# Shaping a nanobody against a bacterial HipA subdomain protein

A tyrosine in one of the target's loops stood where all three binding loops of a nanobody, its CDRs, came together with its framework. Our target was a bacterial HipA N-terminal subdomain 1 domain-containing protein. Nothing was measured in a lab: every structure and every effect came from a computational prediction.

The target sequence: MKLLEEITTFPEGPRLTLERQYGIGSAEAFYENAVRRPDGIQQALGIDQAELDRLQRTVEGYLAPDFVERCRQPVVRRPRGALSPSDYPLRRKAQASASSP

The starting nanobody: QVQLVETGGGLVQPGGSLRLSCTASGFDISFSDLTWYRQAPGKQRELVAVIRGVDDETNYTDSVRGRFTISRDNTKNMVYLQMNSLKPEDTAVYYCNVFWRDSWGQGTQVTVSS

Modelled complex:
């Protein structure tokens, strides 16, 4: 998993909006939402599809090619393996909500 | 500020049910992957359930699969954990979280005993 804050070419304004207002902090979560729910992300960030395409390209190089391919395929419901902590890693630094800058 | 607050815990008999609620404030949960964790006394906190932001797909740890249901209501900015067929081993403090955030609330205590 790749945090948006680690992608220095990702614009700070959209990143902070995604993180603080929508709880999206990873390139994977952003990319999959941008592909599957483009209208929602456009509305959330106040951008058009051309800008969304540019943001998607910015993160795509940090994503596994297999992940990118799966995002572009239709969702297929199937039984899954056991849920693992490694499936949902948390932000490395603790960030108390009361102590935000 | 981003806050997630857990409620709905309590004391319940084996075989009983509880519905936990998690109220989000300071952000919109519509796109977030949302999780429930639990921590029993003397044990490490464990991931229990997830609901994906993008498509509402759910997954569960094996010990609760078929008994617990995670869901969300984006209009109320809330996430839920319906817990059925409760067992003594489900006794724990339950926490909700956004998967990328390493910041925890007080949680809500669930105690299953006869």
């Amino acid at each position: 998993m790749k945090l948006l804050e680690e992608i220095t070419t990702f614009p700070e304004g959209p990143r902070l909006t995604l993180e603080r207002q929508y709880g999206i902090g990873s390139a994977e979560a952003f990319y999959e939402n941008a592909v599957r729910r483009p209208d929602g992300i456009q509305q959330a960030l106040g951008i058009d599809q051309a800008e969304l395409d540019r943001l998607q390209r910015t993160v795509e190089g940090y994503l596994a090619p297999d992940f990118v391919e799966r995002c572009r395929q239709p969702v297929v419901r199937r039984p899954r393996g056991a849920l693992s902590p490694s499936d949902y890693p948390l932000r490395r630094k603790a960030q108390a909500s009361a102590s935000s800058p | 500020q981003v806050q997630l607050v857990e409620t709905g815990g309590g004391l319940v008999q084996p075989g009983g049910s509880l519905r936990l609620s998690c109220t989000a404030s300071g952000f919109d949960i519509s796109f977030s992957d949302l999780t429930w964790y639990r921590q029993a006394p003397g044990k490490q906190r464990e991931l229990v359930a997830v609901i994906r932001g993008v498509d509402d797909e759910t997954n569960y740890t094996d010990s609760v699969r078929g008994r617990f249901t995670i869901s969300r209501d984006n209009t109320k900015n809330m996430v839920y954990l319906q817990m059925n067929s409760l067992k003594p081993e489900d006794t724990a403090v339950y926490y909700c979280n956004v998967f990328w955030r390493d910041s925890w609330g007080q949680g809500t205590q669930v105690t299953v005993s006869s």

With each chain numbered sequentially, not by an antibody scheme, that tyrosine was Tyr88. Elsewhere, the binder's CDR1 lay along target Gln21 to Ile24, while CDR2 faced a target helix bearing Glu32 and Arg36.

## F31Y

We began in CDR1, where Phe31 sat in a pocket of target Tyr22, Ile24, Asn33, Arg37, Gly40 and Ile41. F31Y added a hydroxyl to its ring. Predicted binding was essentially unchanged. The pose shifted, and the ring lost target Asn33 and Gly40 while other contacts formed, perhaps an even trade. The starting design remained the current lead.

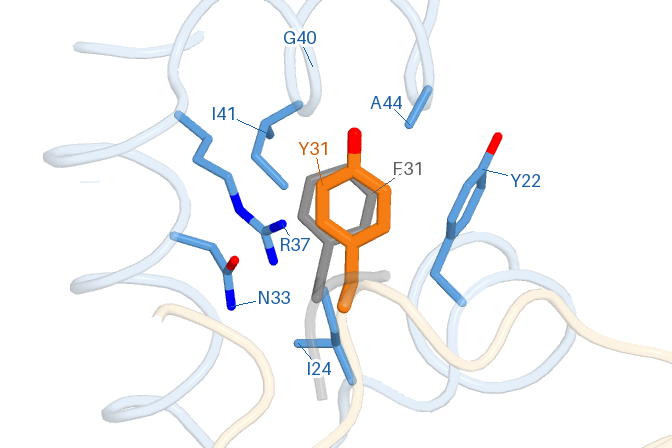
F31Y among target Tyr22, Ile24, Arg37 and Ile41, with the old side chain gray, the new one orange and target residues blue. The close-ups each come from a single predicted structure, whose polar contacts are dashed; the text follows the consensus of the predictions, so the two can differ.

## F27L and S32A

Also in CDR1, Phe27 touched target Gln21 and Gly23, and Ser32 hydrogen-bonded to the backbone of target Tyr22. Together, F27L and S32A improved predicted binding, and both were carried forward. Leu27 lay against target Gln21 and Tyr22, and Ala32 against Gly23. Smaller side chains may have fitted this stretch well enough to outweigh the lost hydrogen bond.

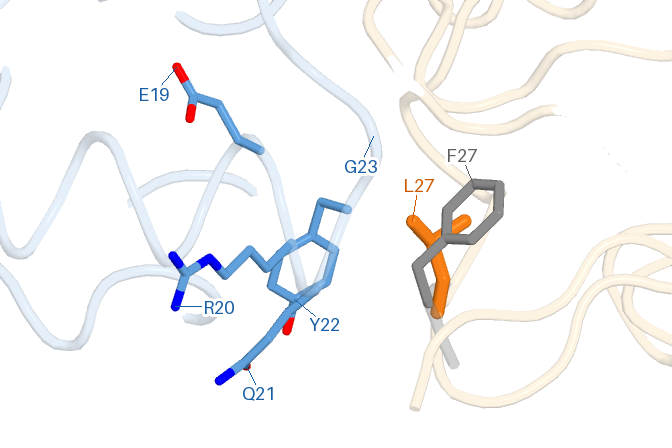
F27L beside target Gln21, Tyr22 and Gly23.

## L27I and D33E

L27I moved the branch point of the leucine touching target Gln21 and Tyr22, while D33E lengthened a CDR1 aspartate hydrogen-bonded to target Tyr88. The pair was predicted to weaken binding. Glu33 gained hydrogen bonds to target Gly23 and Ser26, but Ile27 lost Gln21, and binder Gly53 lost its bond to target Arg37. Either change could have disturbed the surrounding fit.

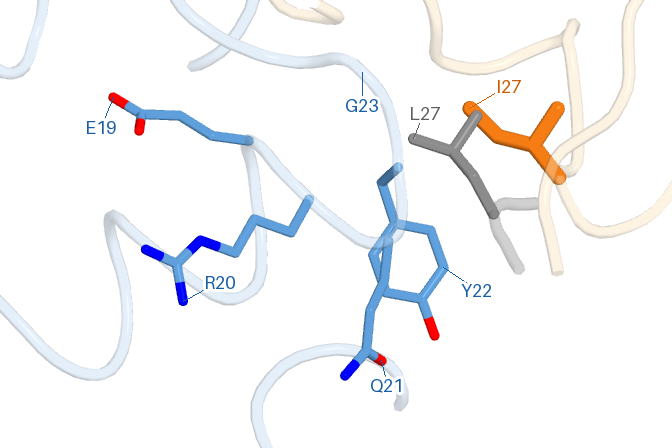
L27I near target Gln21, Tyr22 and Gly23.

## D28T and V54I

Asp28 in CDR1 touched target Tyr22 and bonded backbone to backbone with Gln21. Val54 in CDR2 rested on target Glu32, Asn33 and Arg36. With D28T and V54I, predicted binding stayed about level, and neither was kept. Thr28 preserved the old contacts and Ile54 also reached target Arg37, but binder Phe31 lost Asn33, possibly offsetting that gain.

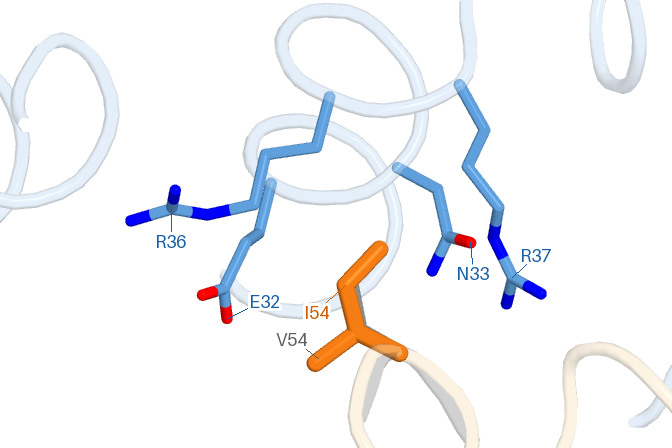
V54I with target Glu32, Asn33, Arg36 and Arg37.

## F31Y alongside Leu27 and Ala32

Now consider F31Y in the current lead, where Phe31 filled its original pocket and its backbone bonded to target Asn33. Predicted binding improved, and the tyrosine was retained. Tyr31 had the same partners, so its own contacts did not explain the gain. Farther away, binder Tyr60 formed a backbone hydrogen bond with target Leu83. The earlier CDR1 changes may have let the tyrosine settle without displacing the binder.

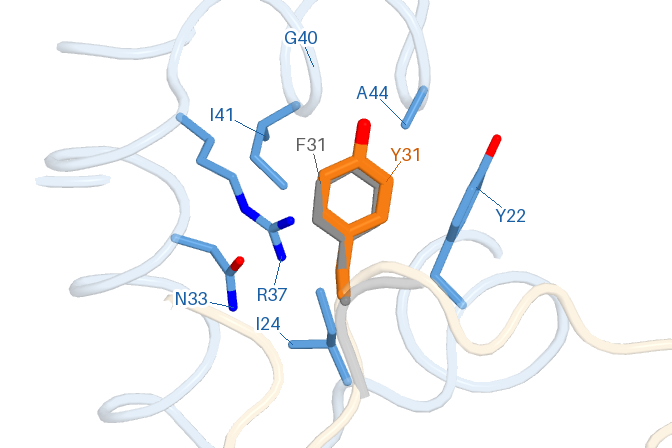
F31Y with target Tyr22, Asn33, Arg37 and Gly40.

## D28T and D33N

D28T and D33N neutralized two CDR1 aspartates, the first touching target Gln21 and Tyr22, the second Tyr88. This candidate had reduced predicted binding. Both replacements kept those contacts, though binder Tyr60 lost its bond to target Leu83. Negative charge may have mattered at this arginine-rich site. The earlier tolerance of D28T cast suspicion on D33N without isolating it.

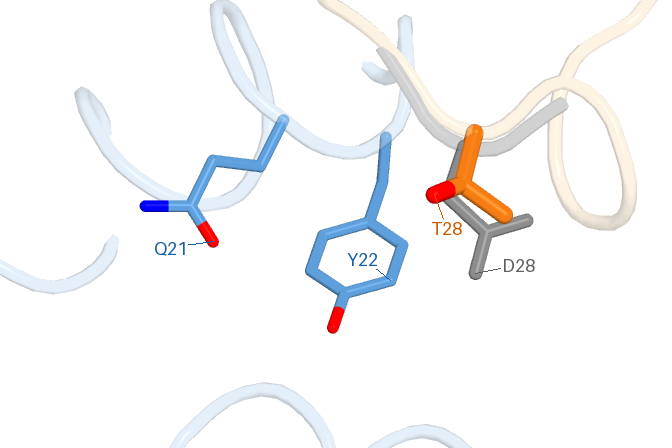
D28T beside target Gln21 and Tyr22.

## D28S and R52N

D28S shortened the residue beside target Gln21 and Tyr22, and R52N replaced a CDR2 arginine that formed a salt bridge with target Glu32. Predicted binding fell sharply. Asn52 managed only a hydrogen bond to Glu32, and binder Ser28 and Leu27 both lost target Tyr22. Losing the charge pair was a plausible cause, although looser CDR1 packing could have contributed.

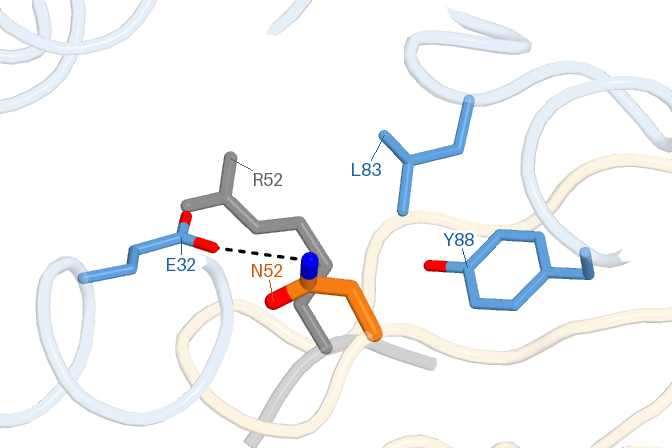
R52N with target Glu32, Leu83 and Tyr88.

## D33E and R101M

Here D33E extended the aspartate lying against target Tyr88, while R101M replaced a CDR3 arginine that only grazed target Leu90. The result was a large reduction in predicted binding. Met101 brushed target Arg91, and Glu33 left Tyr88 for target Gly23, Ser26 and Ala29. As in the previous Glu33 candidate, binder Gly53 lost its bond to target Arg37, suggesting that the longer acid disturbed CDR2.

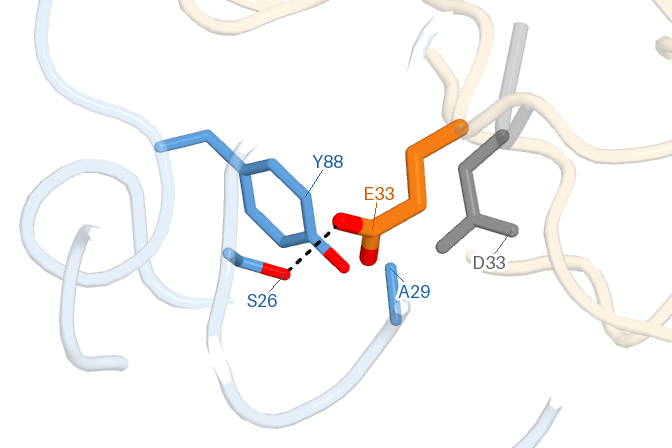
D33E among target Ser26, Ala29 and Tyr88.

## D28N and R101K

D28N put an amide beside target Gln21 and Tyr22, and R101K exchanged the arginine skimming target Leu90 for another cation. These changes were predicted to weaken binding. Asn28 kept the aspartate's contacts, Lys101 found no lasting partner, and binder Tyr60 lost its bond to target Leu83. The contacts did not reveal which change mattered.

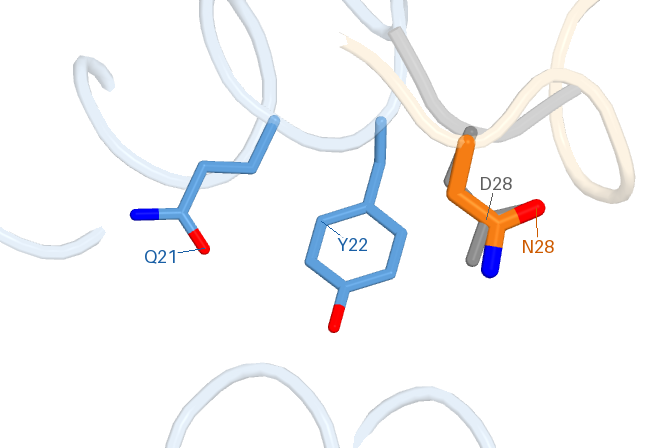
D28N next to target Gln21 and Tyr22.

## L27F

What about restoring the original ring at binder position 27? L27F alone replaced the leucine, which now touched target Tyr22 and Gly23. Predicted binding was reduced. Phe27 contacted target Gln21 and Gly23 but not Tyr22, and binder Tyr60 again lost its backbone bond. In this setting, leucine apparently fitted better against the target tyrosine.

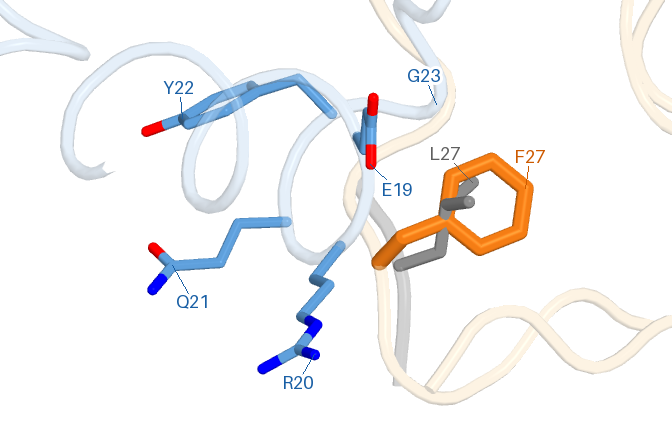
L27F beside target Gln21, Tyr22 and Gly23.

## L27F and S30R

The same replacement of Leu27, beside target Tyr22 and Gly23, came next with S30R, at a CDR1 serine whose backbone bonded to target Arg37. Binding was predicted to weaken. Arg30 kept that bond and Phe27 touched target Gln21 through Gly23, but the pose shifted, and binder Leu47, Val50 and Tyr60 lost target Leu83. Ring bulk or a positive charge near Arg37 might have been responsible.

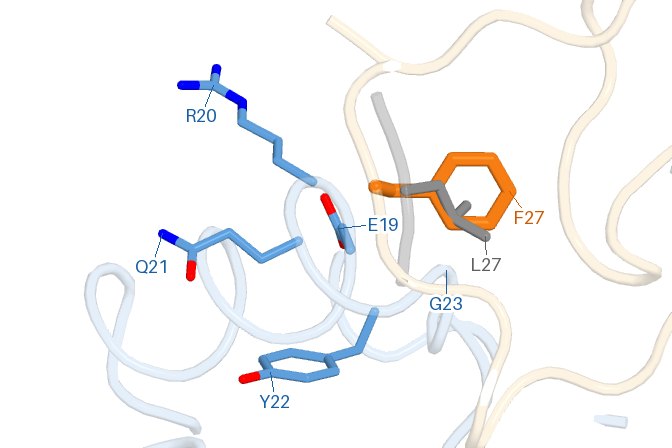
L27F along target Glu19 to Gly23.

## D28A and Y31R

D28A trimmed the aspartate at target Gln21 and Tyr22, while Y31R replaced the ring nestled among target Tyr22, Ile24, Arg37 and Ile41. Predicted binding dropped steeply, and no reliable pose emerged, so new contacts could not be read. A cation probably suited this largely nonpolar, arginine-bordered pocket poorly, though D28A may have shared the cost.

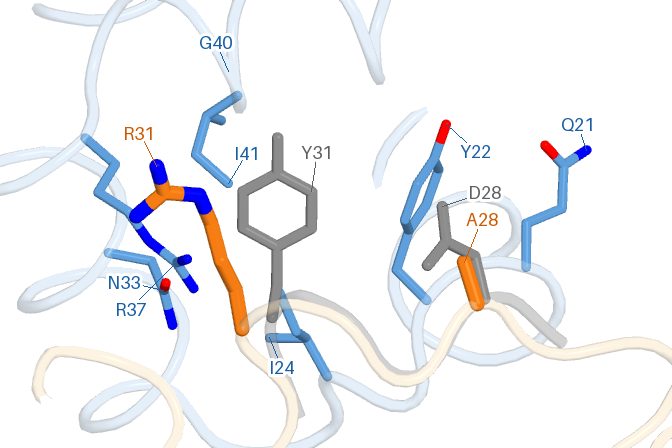
Y31R and D28A, with the variant overlaid on the earlier design's pose, near target Gln21, Tyr22, Ile24 and Arg37.

## R52K and V54A

Back in CDR2, R52K changed the arginine that paired with target Glu32 but also lay near positively charged Arg36. V54A shrank the valine on target Glu32, Asn33 and Arg36. This candidate was predicted to strengthen binding and became the current lead. Lys52 kept the salt bridge and added a hydrogen bond to target Tyr88, while Ala54 retained the valine's partners. Less repulsion from Arg36 and less crowding may both have helped.

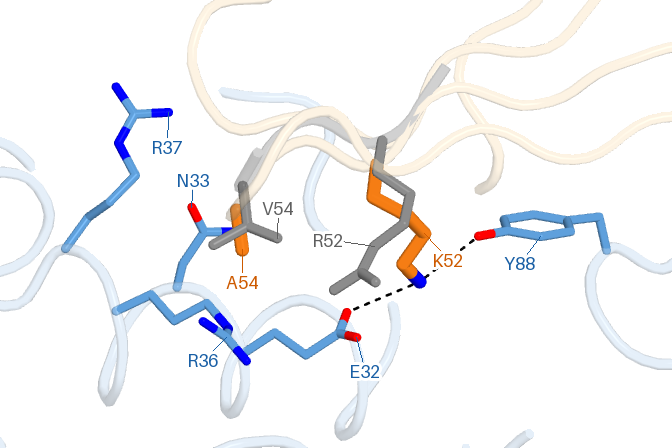
R52K and V54A with target Glu32, Asn33, Arg36 and Tyr88.

## T58D and V98D

T58D and V98D introduced acids at a CDR2 threonine on the fringe of target Arg80 and a CDR3 valine resting on target Gly23. Predicted binding was greatly reduced. Neither aspartate held a stable contact, the pose moved, and binder Tyr31, Lys52 and Phe99 lost contacts with target Ile41, Tyr88 and Pro89, respectively. The cost of burying a charge at position 98 was a likely, though unisolated, cause.

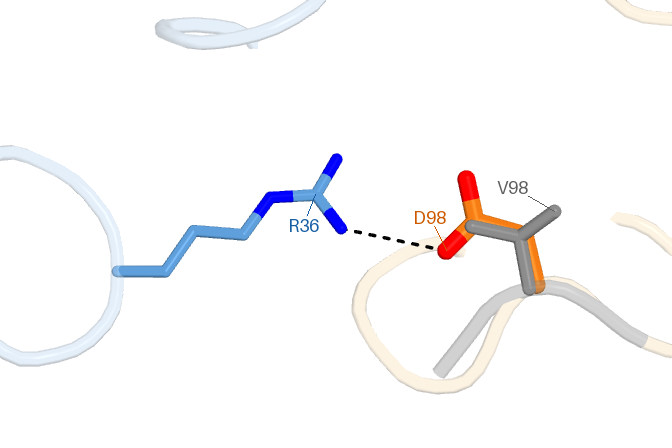
V98D, with the old binder overlaid on the new pose and target Arg36 drawn.

## S30E

S30E placed an acid where the binder's serine bonded through its backbone to target Arg37. Predicted binding was about the same, so serine stayed. Glu30 kept the bond and added packing and a salt bridge with Arg37. That attraction perhaps only repaid the cost of shedding water and ordering a flexible side chain.

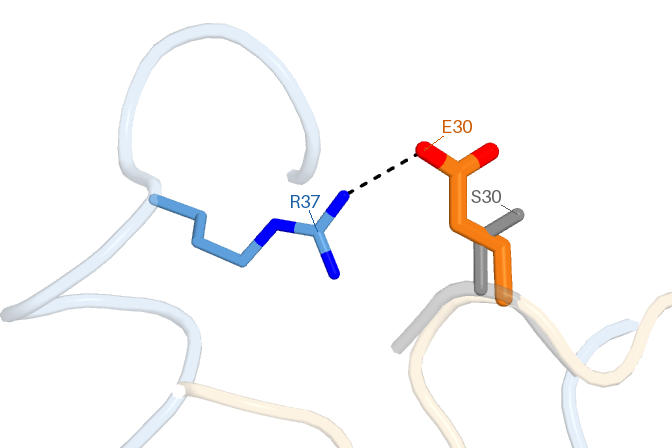
S30E beside target Arg37.

## L27F and S30E

This candidate combined L27F, at the leucine touching target Tyr22 and Gly23, with S30E, at the serine bonded to target Arg37. The pair left predicted binding roughly unchanged and was not adopted. Glu30 formed its salt bridge, Phe27 traded target Tyr22 for Gln21, and binder Asp33 and Thr35 lost target Tyr88. The glutamate or the revised CDR2 may have cushioned phenylalanine's earlier penalty.

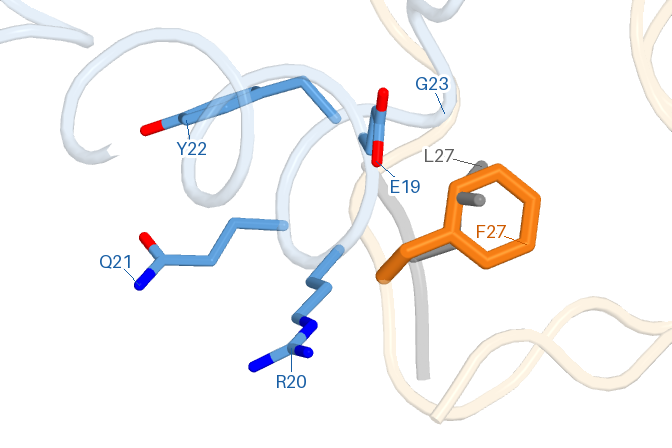
L27F near target Gln21, Tyr22 and Gly23.

## F27L, F31Y, S32A, R52K and V54A together

The best design carried these five changes. Its predicted binding was greatly improved over the start, and its interface was modelled with confidence.

The final sequence: QVQLVETGGGLVQPGGSLRLSCTASGLDISYADLTWYRQAPGKQRELVAVIKGADDETNYTDSVRGRFTISRDNTKNMVYLQMNSLKPEDTAVYYCNVFWRDSWGQGTQVTVSS

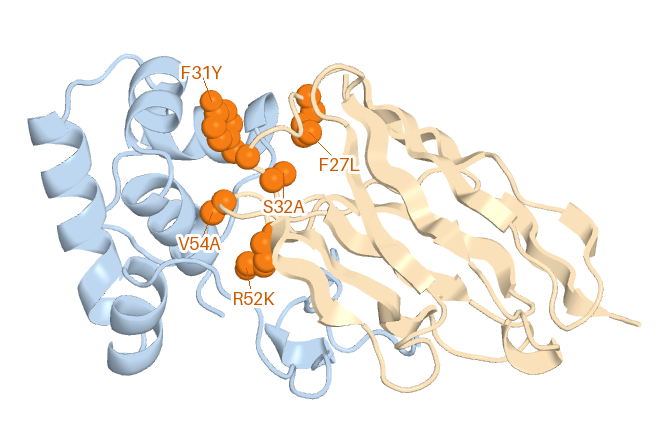
The whole final complex, with the target pale blue, the binder pale orange and side chains that differ from the start as orange spheres.

So what did this target want? In CDR1, the predictions favored an aromatic ring at position 31, in the pocket between target Tyr22 and Arg37. Tyrosine was preferred there once Leu27 and Ala32 lay along target Tyr22 and Gly23. They also favored keeping the short acid Asp33 against target Tyr88.

In CDR2, they favored a cation at 52 facing target Glu32, best as lysine paired with alanine at 54. The best model also kept nonpolar Leu47 and Val50 on target Leu83 and Tyr88, and CDR3's Val98, Phe99 and Trp100 around target Gly23 and Tyr88, though of these only Val98 was varied.

The predictions argued against candidates with arginine at 30 or 31, glutamate or asparagine at 33, asparagine at 52, or aspartate at 98, although each came with another change. Overall, they favored preserving the fit across the whole site over simply adding hydrogen bonds or salt bridges.